Review of a minibinder for a DUF2007 domain-containing protein

The binder covered a mostly helical face of its target, a DUF2007 domain-containing protein. A phenylalanine, alanines and other nonpolar residues formed the middle of this surface, with polar side chains and acidic loops around the edge.

Target sequence: MKELLRTNDPTIIAFASALLQGEDIDCFQVDVNMSVLEGGIGIFPRRLMVHDDDHTAALRVLADNDIPTGLPV

Starting minibinder, 75 residues: SRLMRLAAEGREIFEDPRKFQALKDGLAAAGTEFARRALGIVEMIEREFDSFSSRQQIGALGTAAALKKLLERNQ

In silico complex, binder last:
């Protein structure tokens, strides 16, 4: 697996995940902190992981939708 | 831009309580781990929208539109 995206912004992770699922690209969130009990803001960075074979296609999906990917892996 | 088009669609959903409830109901009915996480994200957006930055608001609205399209595709 390769890291596609790392951000503290829960809305970017959510948007990217929805877009990838719409393209039938499997993705996996690591270190997700979306709990309201923590005030709604994650303490830990969120990572979105994809299979190695999907990484190039996933980057293209994000770029087509203006998602910042300045720190992929 | 494509993000701005999706955000405009998401605003329509967000501003209409019936459409927003239908999105939440569809996610709740899907029964997958993704749909449960997506429902949590939609509920967080509903609660925290006014505290988001302008960039976060655009992303949040785009997310709602993307999730609605996913539900429609699985009809």

At the start, the binder's third and fourth helices lay along the target from Asp9 to Asp24, while its N-terminus and first helix met target Phe15, Asn65 and Asp66. All structures and binding outcomes here were computed from modelled interfaces, and none was measured. Each step made one or more substitutions in the current lead, meaning the best binder design up to that point.

Carrying leucine 70 to isoleucine, the binder of the first step was predicted to bind like the starting design. Both side chains rested against target Ala18, Gln21 and Gly22 from the binder's fourth helix. The two are equal in size and similarly nonpolar, and moving the branch point apparently mattered little here. Leucine was kept.

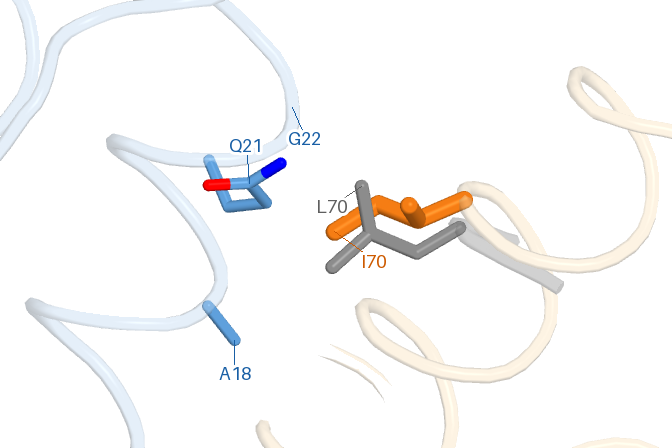
Leucine 70 to isoleucine beside target Ala18, Gln21 and Gly22, with the old side chain in gray, the new one in orange and target residues in blue. Only one of the repeated predictions is pictured each time, with dashes for its possible hydrogen bonds; the text counts only contacts that most of the models share.

The second step changed alanine 66 to valine, and modelled engagement with the target intensified greatly. The alanine, also on the fourth helix, had only grazed target Ala18 and Leu19. Valine packed against both and reached target Phe15, although binder Ile41 lost its contact with target Ala14. The added methyl groups probably filled a gap over this nonpolar patch. The variant became the current lead.

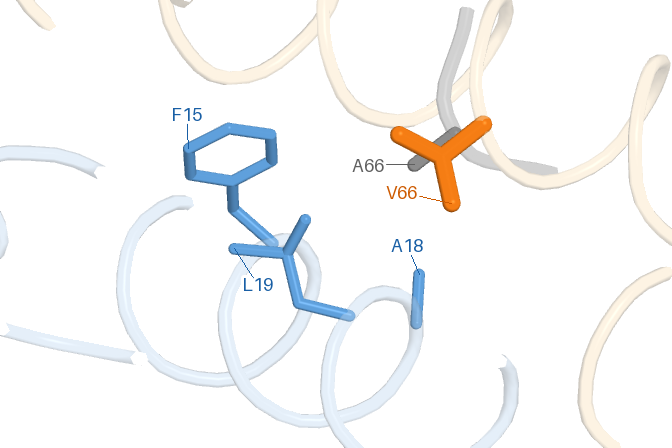
Alanine 66 to valine, with target Phe15, Ala18 and Leu19.

Against the target, arginine 37 to histidine together with threonine 63 to isoleucine made for a far worse predicted binder. Binder Arg37, on the third helix, had brushed target Gln21 and Cys27. Binder Thr63, on the fourth, had sat against target Ala14 and Phe15 and hydrogen bonded to the Phe15 backbone. The variant could not be placed reliably on the target, so its contacts were unknown. Isoleucine lacks the hydroxyl for that bond, a plausible cause, but the histidine could also have contributed. Neither was retained.

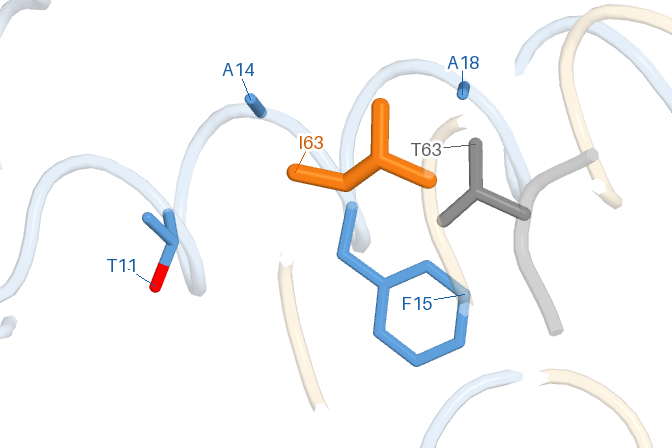
Threonine 63 to isoleucine, with target Thr11, Ala14, Phe15 and Ala18.

Next came leucine 70 to phenylalanine. It hurt predicted binding. In the current lead the leucine lay against target Gln21 and Gly22, whereas the ring kept only Gln21. Since isoleucine had been tolerated, this end of the target helix seemed to suit a medium aliphatic side chain better than a large, flat one. The substitution was dropped.

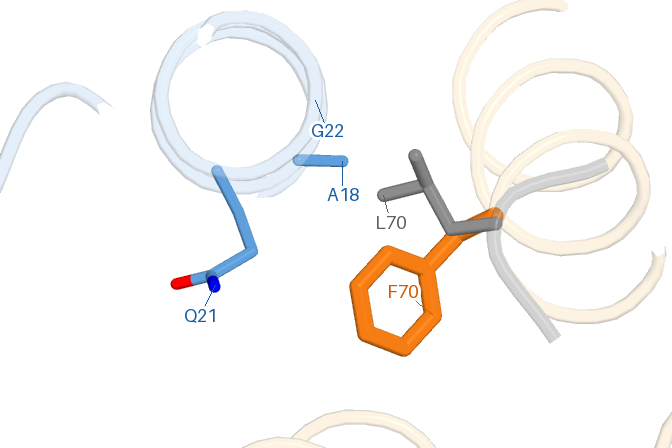
Leucine 70 to phenylalanine, with target Ala18, Gln21 and Gly22.

With arginine 2 to glutamine, the computed affinity stayed about where it was. In the current lead this first-helix arginine made only glancing contact with target Asn65, and glutamine was similarly loose beside target Asp64, Asn65 and Asp66. The positive charge appeared to contribute little despite the nearby acids. Arginine remained.

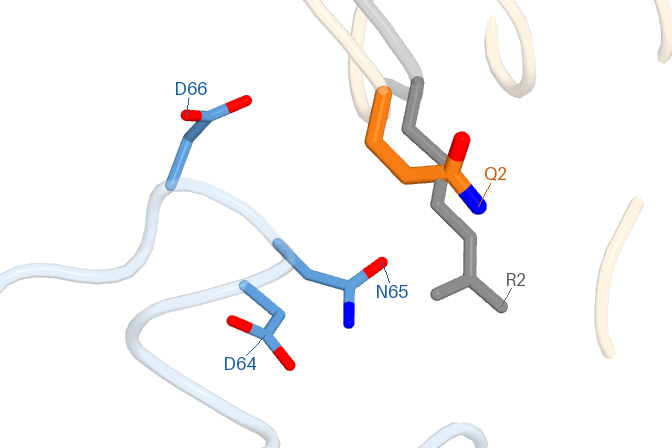
Arginine 2 to glutamine, with target Asp64, Asn65 and Asp66.

The leucine 3 to methionine variant was predicted to bind about as well as the current lead. Methionine preserved the first helix's contact with target Phe15 and extended to target Asp66, which also formed hydrogen bonds with the binder backbone at positions 2 and 3. A flexible nonpolar chain seemed an adequate replacement for leucine, but the extra contacts brought no clear advantage, and it was not adopted.

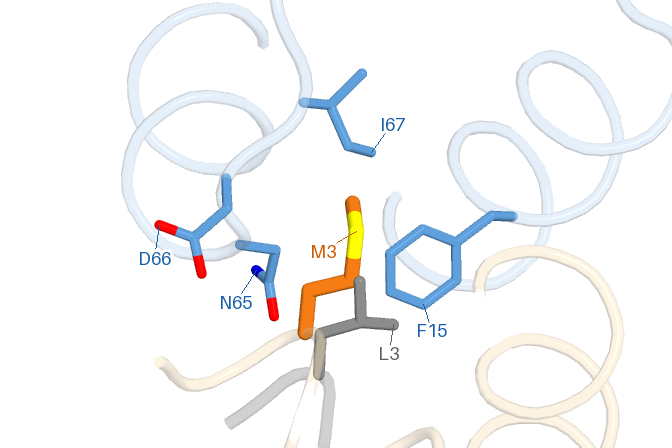
Leucine 3 to methionine, with target Phe15, Asn65, Asp66 and Ile67.

Carrying aspartate 16 to serine and arginine 55 to asparagine, the binder was expected to bind much like the current lead. Binder position 16, in a loop, had no lasting contact with the target in either form. On the fourth helix, asparagine gave up the arginine's salt bridge to target Asp9, while elsewhere the backbone of binder Leu3 gained a hydrogen bond to target Asp66. Either the salt bridge was worth little, as is common for those exposed to water, or other changes offset its loss. The pair was set aside.

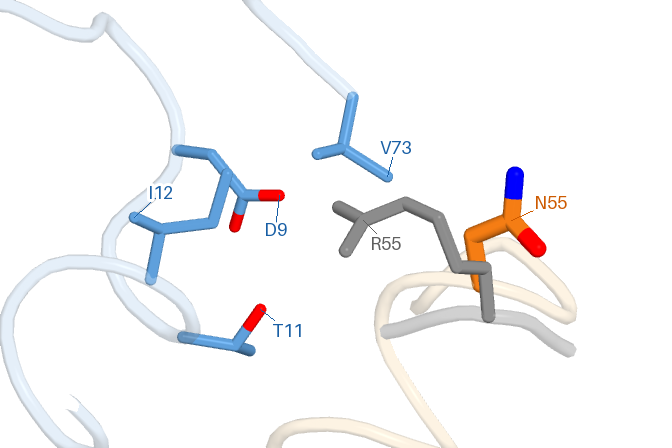
Arginine 55 to asparagine, with target Asp9, Thr11, Ile12 and Val73.

The eighth step combined leucine 6 to tyrosine with valine 66 to tyrosine, and modelled engagement faded. Binder Leu6, on the first helix, had leaned on target Phe15, but its replacement found no stable contact. Binder Tyr66 still met target Ala18 and Leu19 but lacked the valine's contact with Phe15. Poorer coverage of that ring was a likely explanation, though this step could not divide the cost between the substitutions. Both were discarded.

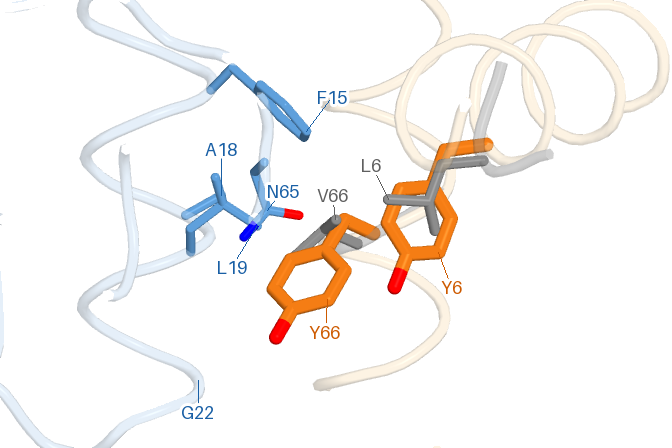
Valine 66 to tyrosine and leucine 6 to tyrosine, with target Phe15, Ala18, Leu19, Gly22 and Asn65.

Phenylalanine 52 to proline made for a far worse binder in the predictions. From the loop ahead of the fourth helix, the phenylalanine had rested on target Thr11. No dependable bound arrangement emerged for the variant. Proline both removes the aromatic surface and restricts the backbone, so lost packing, a distorted loop or both could have been responsible. Phenylalanine stayed.

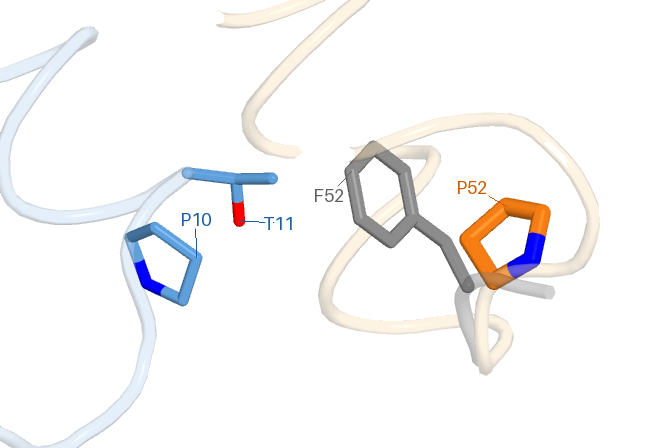
Phenylalanine 52 to proline, with target Pro10 and Thr11.

The tenth step was glycine 59 to leucine. It helped predicted binding. With no side chain, the glycine on the fourth helix had scarcely reached target Phe15, while leucine settled against target Thr11, Ile12 and Phe15. The gain probably came from burying nonpolar surface that had been left open, and leucine's greater preference for helices may have added to it. This variant, which also carried Val66, became the current lead.

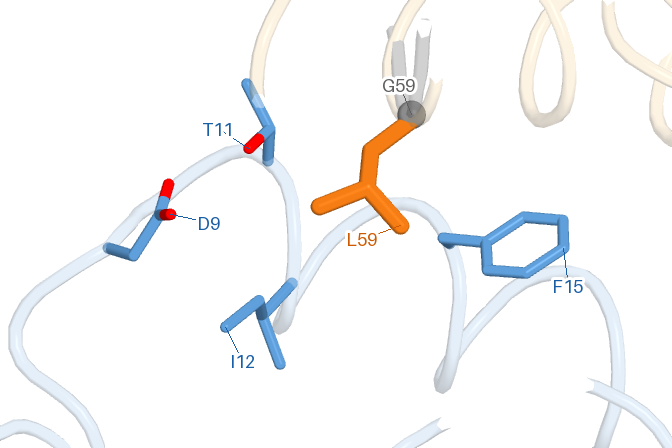
Glycine 59 to leucine, with target Asp9, Thr11, Ile12 and Phe15.

With leucine 3 to phenylalanine, the computed affinity fell. Old and new side chains both packed against target Phe15, so the contacts did not explain the decline. Given that methionine had been accepted here, a rigid ring may have fitted the space less comfortably than a pliable chain. Leucine was retained.

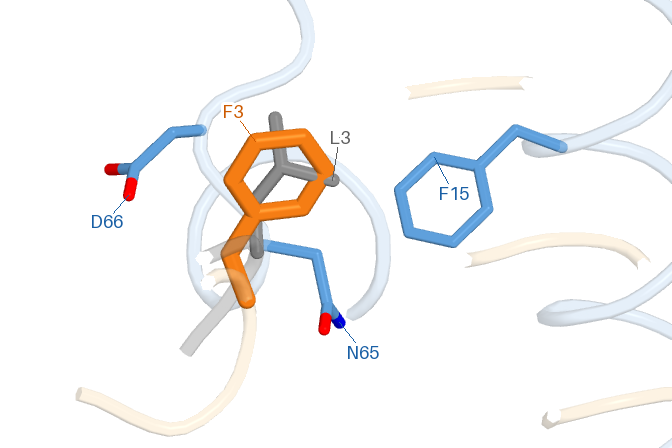
Leucine 3 to phenylalanine, with target Phe15, Asn65 and Asp66.

The leucine 6 to tyrosine variant bound about as well as the current lead, according to the prediction. This time the tyrosine maintained the leucine's contact with target Phe15, and binder Arg2 gained packing against target Asp64 and Asn65. That pointed toward binder Tyr66, or the pairing of the tyrosines, as the trouble in the eighth step, although the binder had since acquired Leu59 and the comparison was imperfect. The current lead was unchanged.

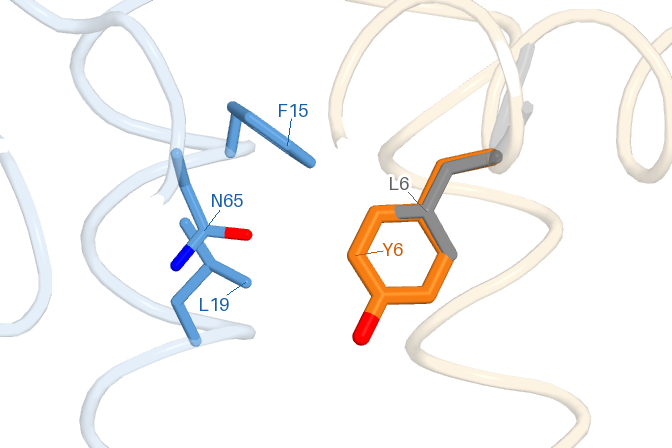
Leucine 6 to tyrosine, with target Phe15, Leu19 and Asn65.

Together, leucine 3 to tyrosine and methionine 44 to isoleucine made for a far worse predicted binder. The tyrosine still lay against target Phe15, as leucine had. On the third helix, the methionine's faint contact with target Pro10 disappeared with isoleucine. These small differences hardly accounted for so large a drop. A ring at position 3 had already proved unfavorable, but the isoleucine's share was unknown. Neither was carried forward.

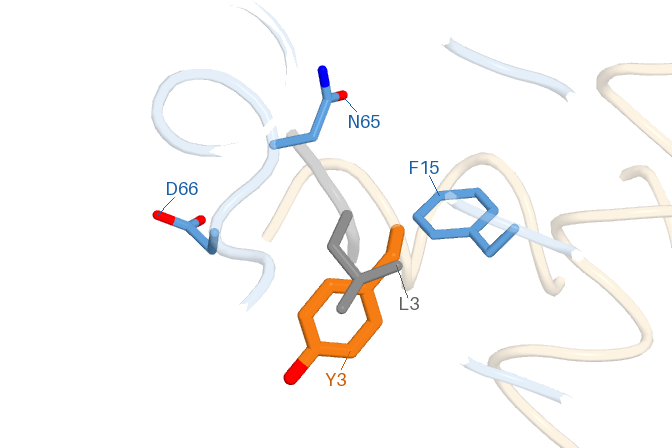
Leucine 3 to tyrosine, with target Phe15, Asn65 and Asp66.

The fourteenth step paired isoleucine 41 to aspartate with alanine 64 to phenylalanine, and modelled engagement strengthened. In the current lead, binder Ile41 on the third helix was again touching target Ala14, and aspartate did the same. Binder position 64, on the fourth helix, made no sustained target contact before or after. The gains appeared elsewhere: binder Ser1 hydrogen bonded to target Asp66, binder Leu3 packed against that same residue, and binder Phe34 met target Ala18. The binder may have seated itself a little differently, but neither substitution could be credited alone. Both entered the current lead.

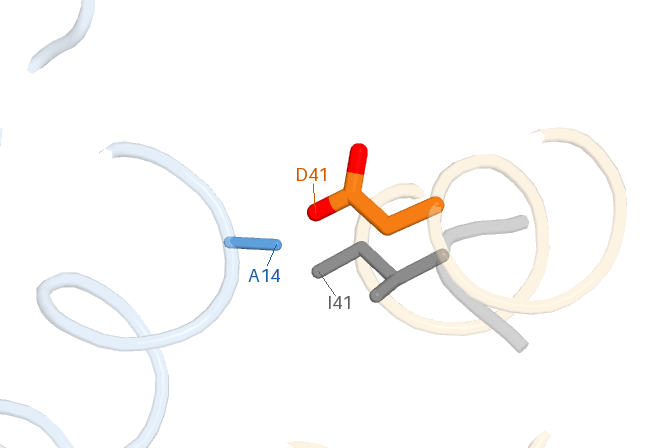
Isoleucine 41 to aspartate, with target Ala14.

Carrying isoleucine 58 to lysine, the binder was predicted to bind like the current lead. Although the position lay on the fourth helix next to binder Leu59, neither side chain made regular contact with the target. It presumably pointed away from the interface, where a new charge would make little difference. Isoleucine was left in place.

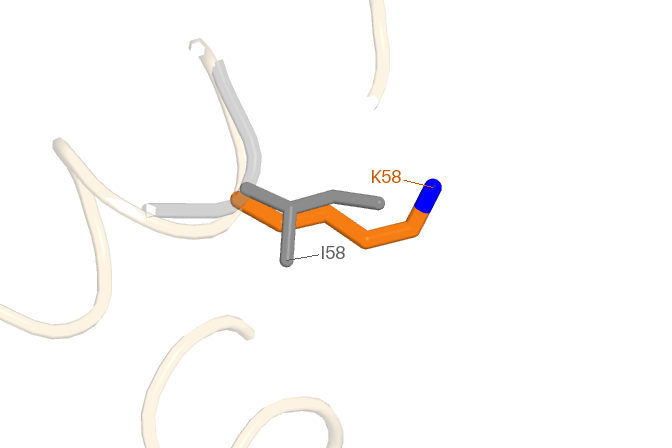
Isoleucine 58 to lysine, with no target residue near enough to be drawn.

The sixteenth step repeated leucine 3 to phenylalanine, now alongside binder Asp41 and Phe64. It weakened predicted binding. The leucine had touched target Phe15 and Asp66, with a hydrogen bond from its backbone to the latter. Phenylalanine kept only Phe15, and the bond from binder Ser1 to target Asp66 was lost too. The ring may have displaced the binder's N-terminus, consistent with the poor fit suspected earlier. It was again rejected.

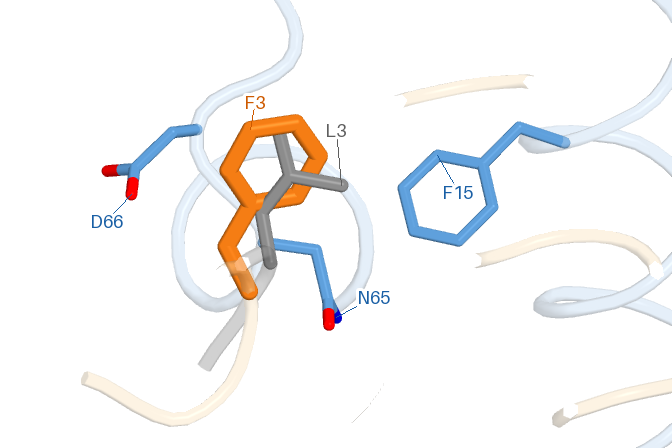
Leucine 3 to phenylalanine, shown beside target Phe15, Asn65 and Asp66.

With phenylalanine 34 to arginine and phenylalanine 52 to asparagine, the expected affinity fell. Binder Phe34, on the third helix, had covered target Ala18 and Gln21. Arginine kept Gln21 and formed a salt bridge with target Asp26, but let go of Ala18. In the loop, asparagine only skimmed target Thr11, where the ring had packed. The new charge pair apparently did not make up for the lost nonpolar contact, though the substitutions were not tested separately. Neither was kept.

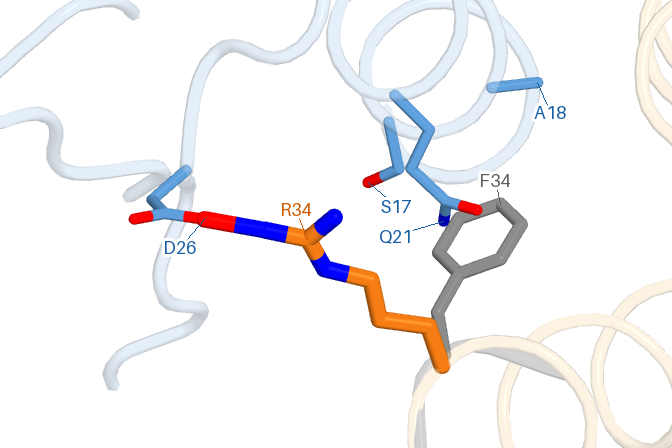
Phenylalanine 34 to arginine, with target Ser17, Ala18, Gln21 and Asp26.

The best design overall was that of the fourteenth step, carrying alanine 66 to valine, glycine 59 to leucine, isoleucine 41 to aspartate and alanine 64 to phenylalanine. It was predicted to bind far better than the start, and its interface was modelled with confidence.

Final sequence: SRLMRLAAEGREIFEDPRKFQALKDGLAAAGTEFARRALGDVEMIEREFDSFSSRQQILALGTFAVLKKLLERNQ

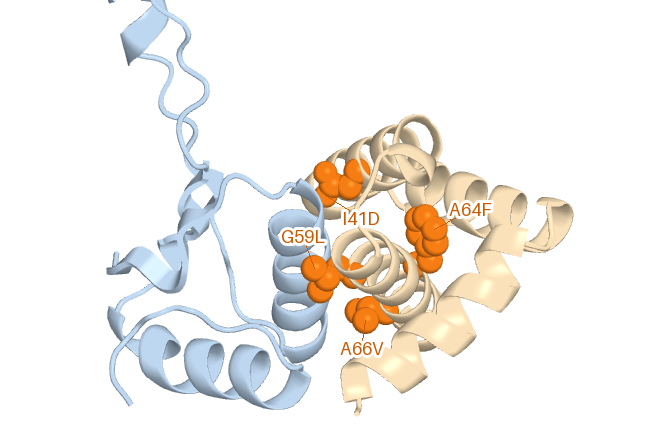
The whole final complex, with the target in pale blue, the binder in pale orange and the side chains that differ from the start as orange spheres.

The predictions favored a binder that surrounded target Phe15 and its neighbors with moderately sized nonpolar side chains. The clearest cases were valine at binder position 66, over target Phe15, Ala18 and Leu19, and leucine at 59, over target Thr11, Ile12 and Phe15. Binder position 3 suited leucine or methionine, position 70 leucine or isoleucine, and position 6 leucine or tyrosine. The predictions also supported keeping binder Phe52 against target Thr11 and, on the weaker evidence of paired substitutions, binder Phe34 and the hydrogen-bonding Thr63. Binder Asp41 and Phe64 were favored as a pair, for uncertain reasons.

Changing the charge at binder positions 2 or 58, or at 16 and 55 together, had little computed effect. The predictions argued against aromatic rings at binder positions 3 and 70, and probably at 66, and strongly against proline at 52.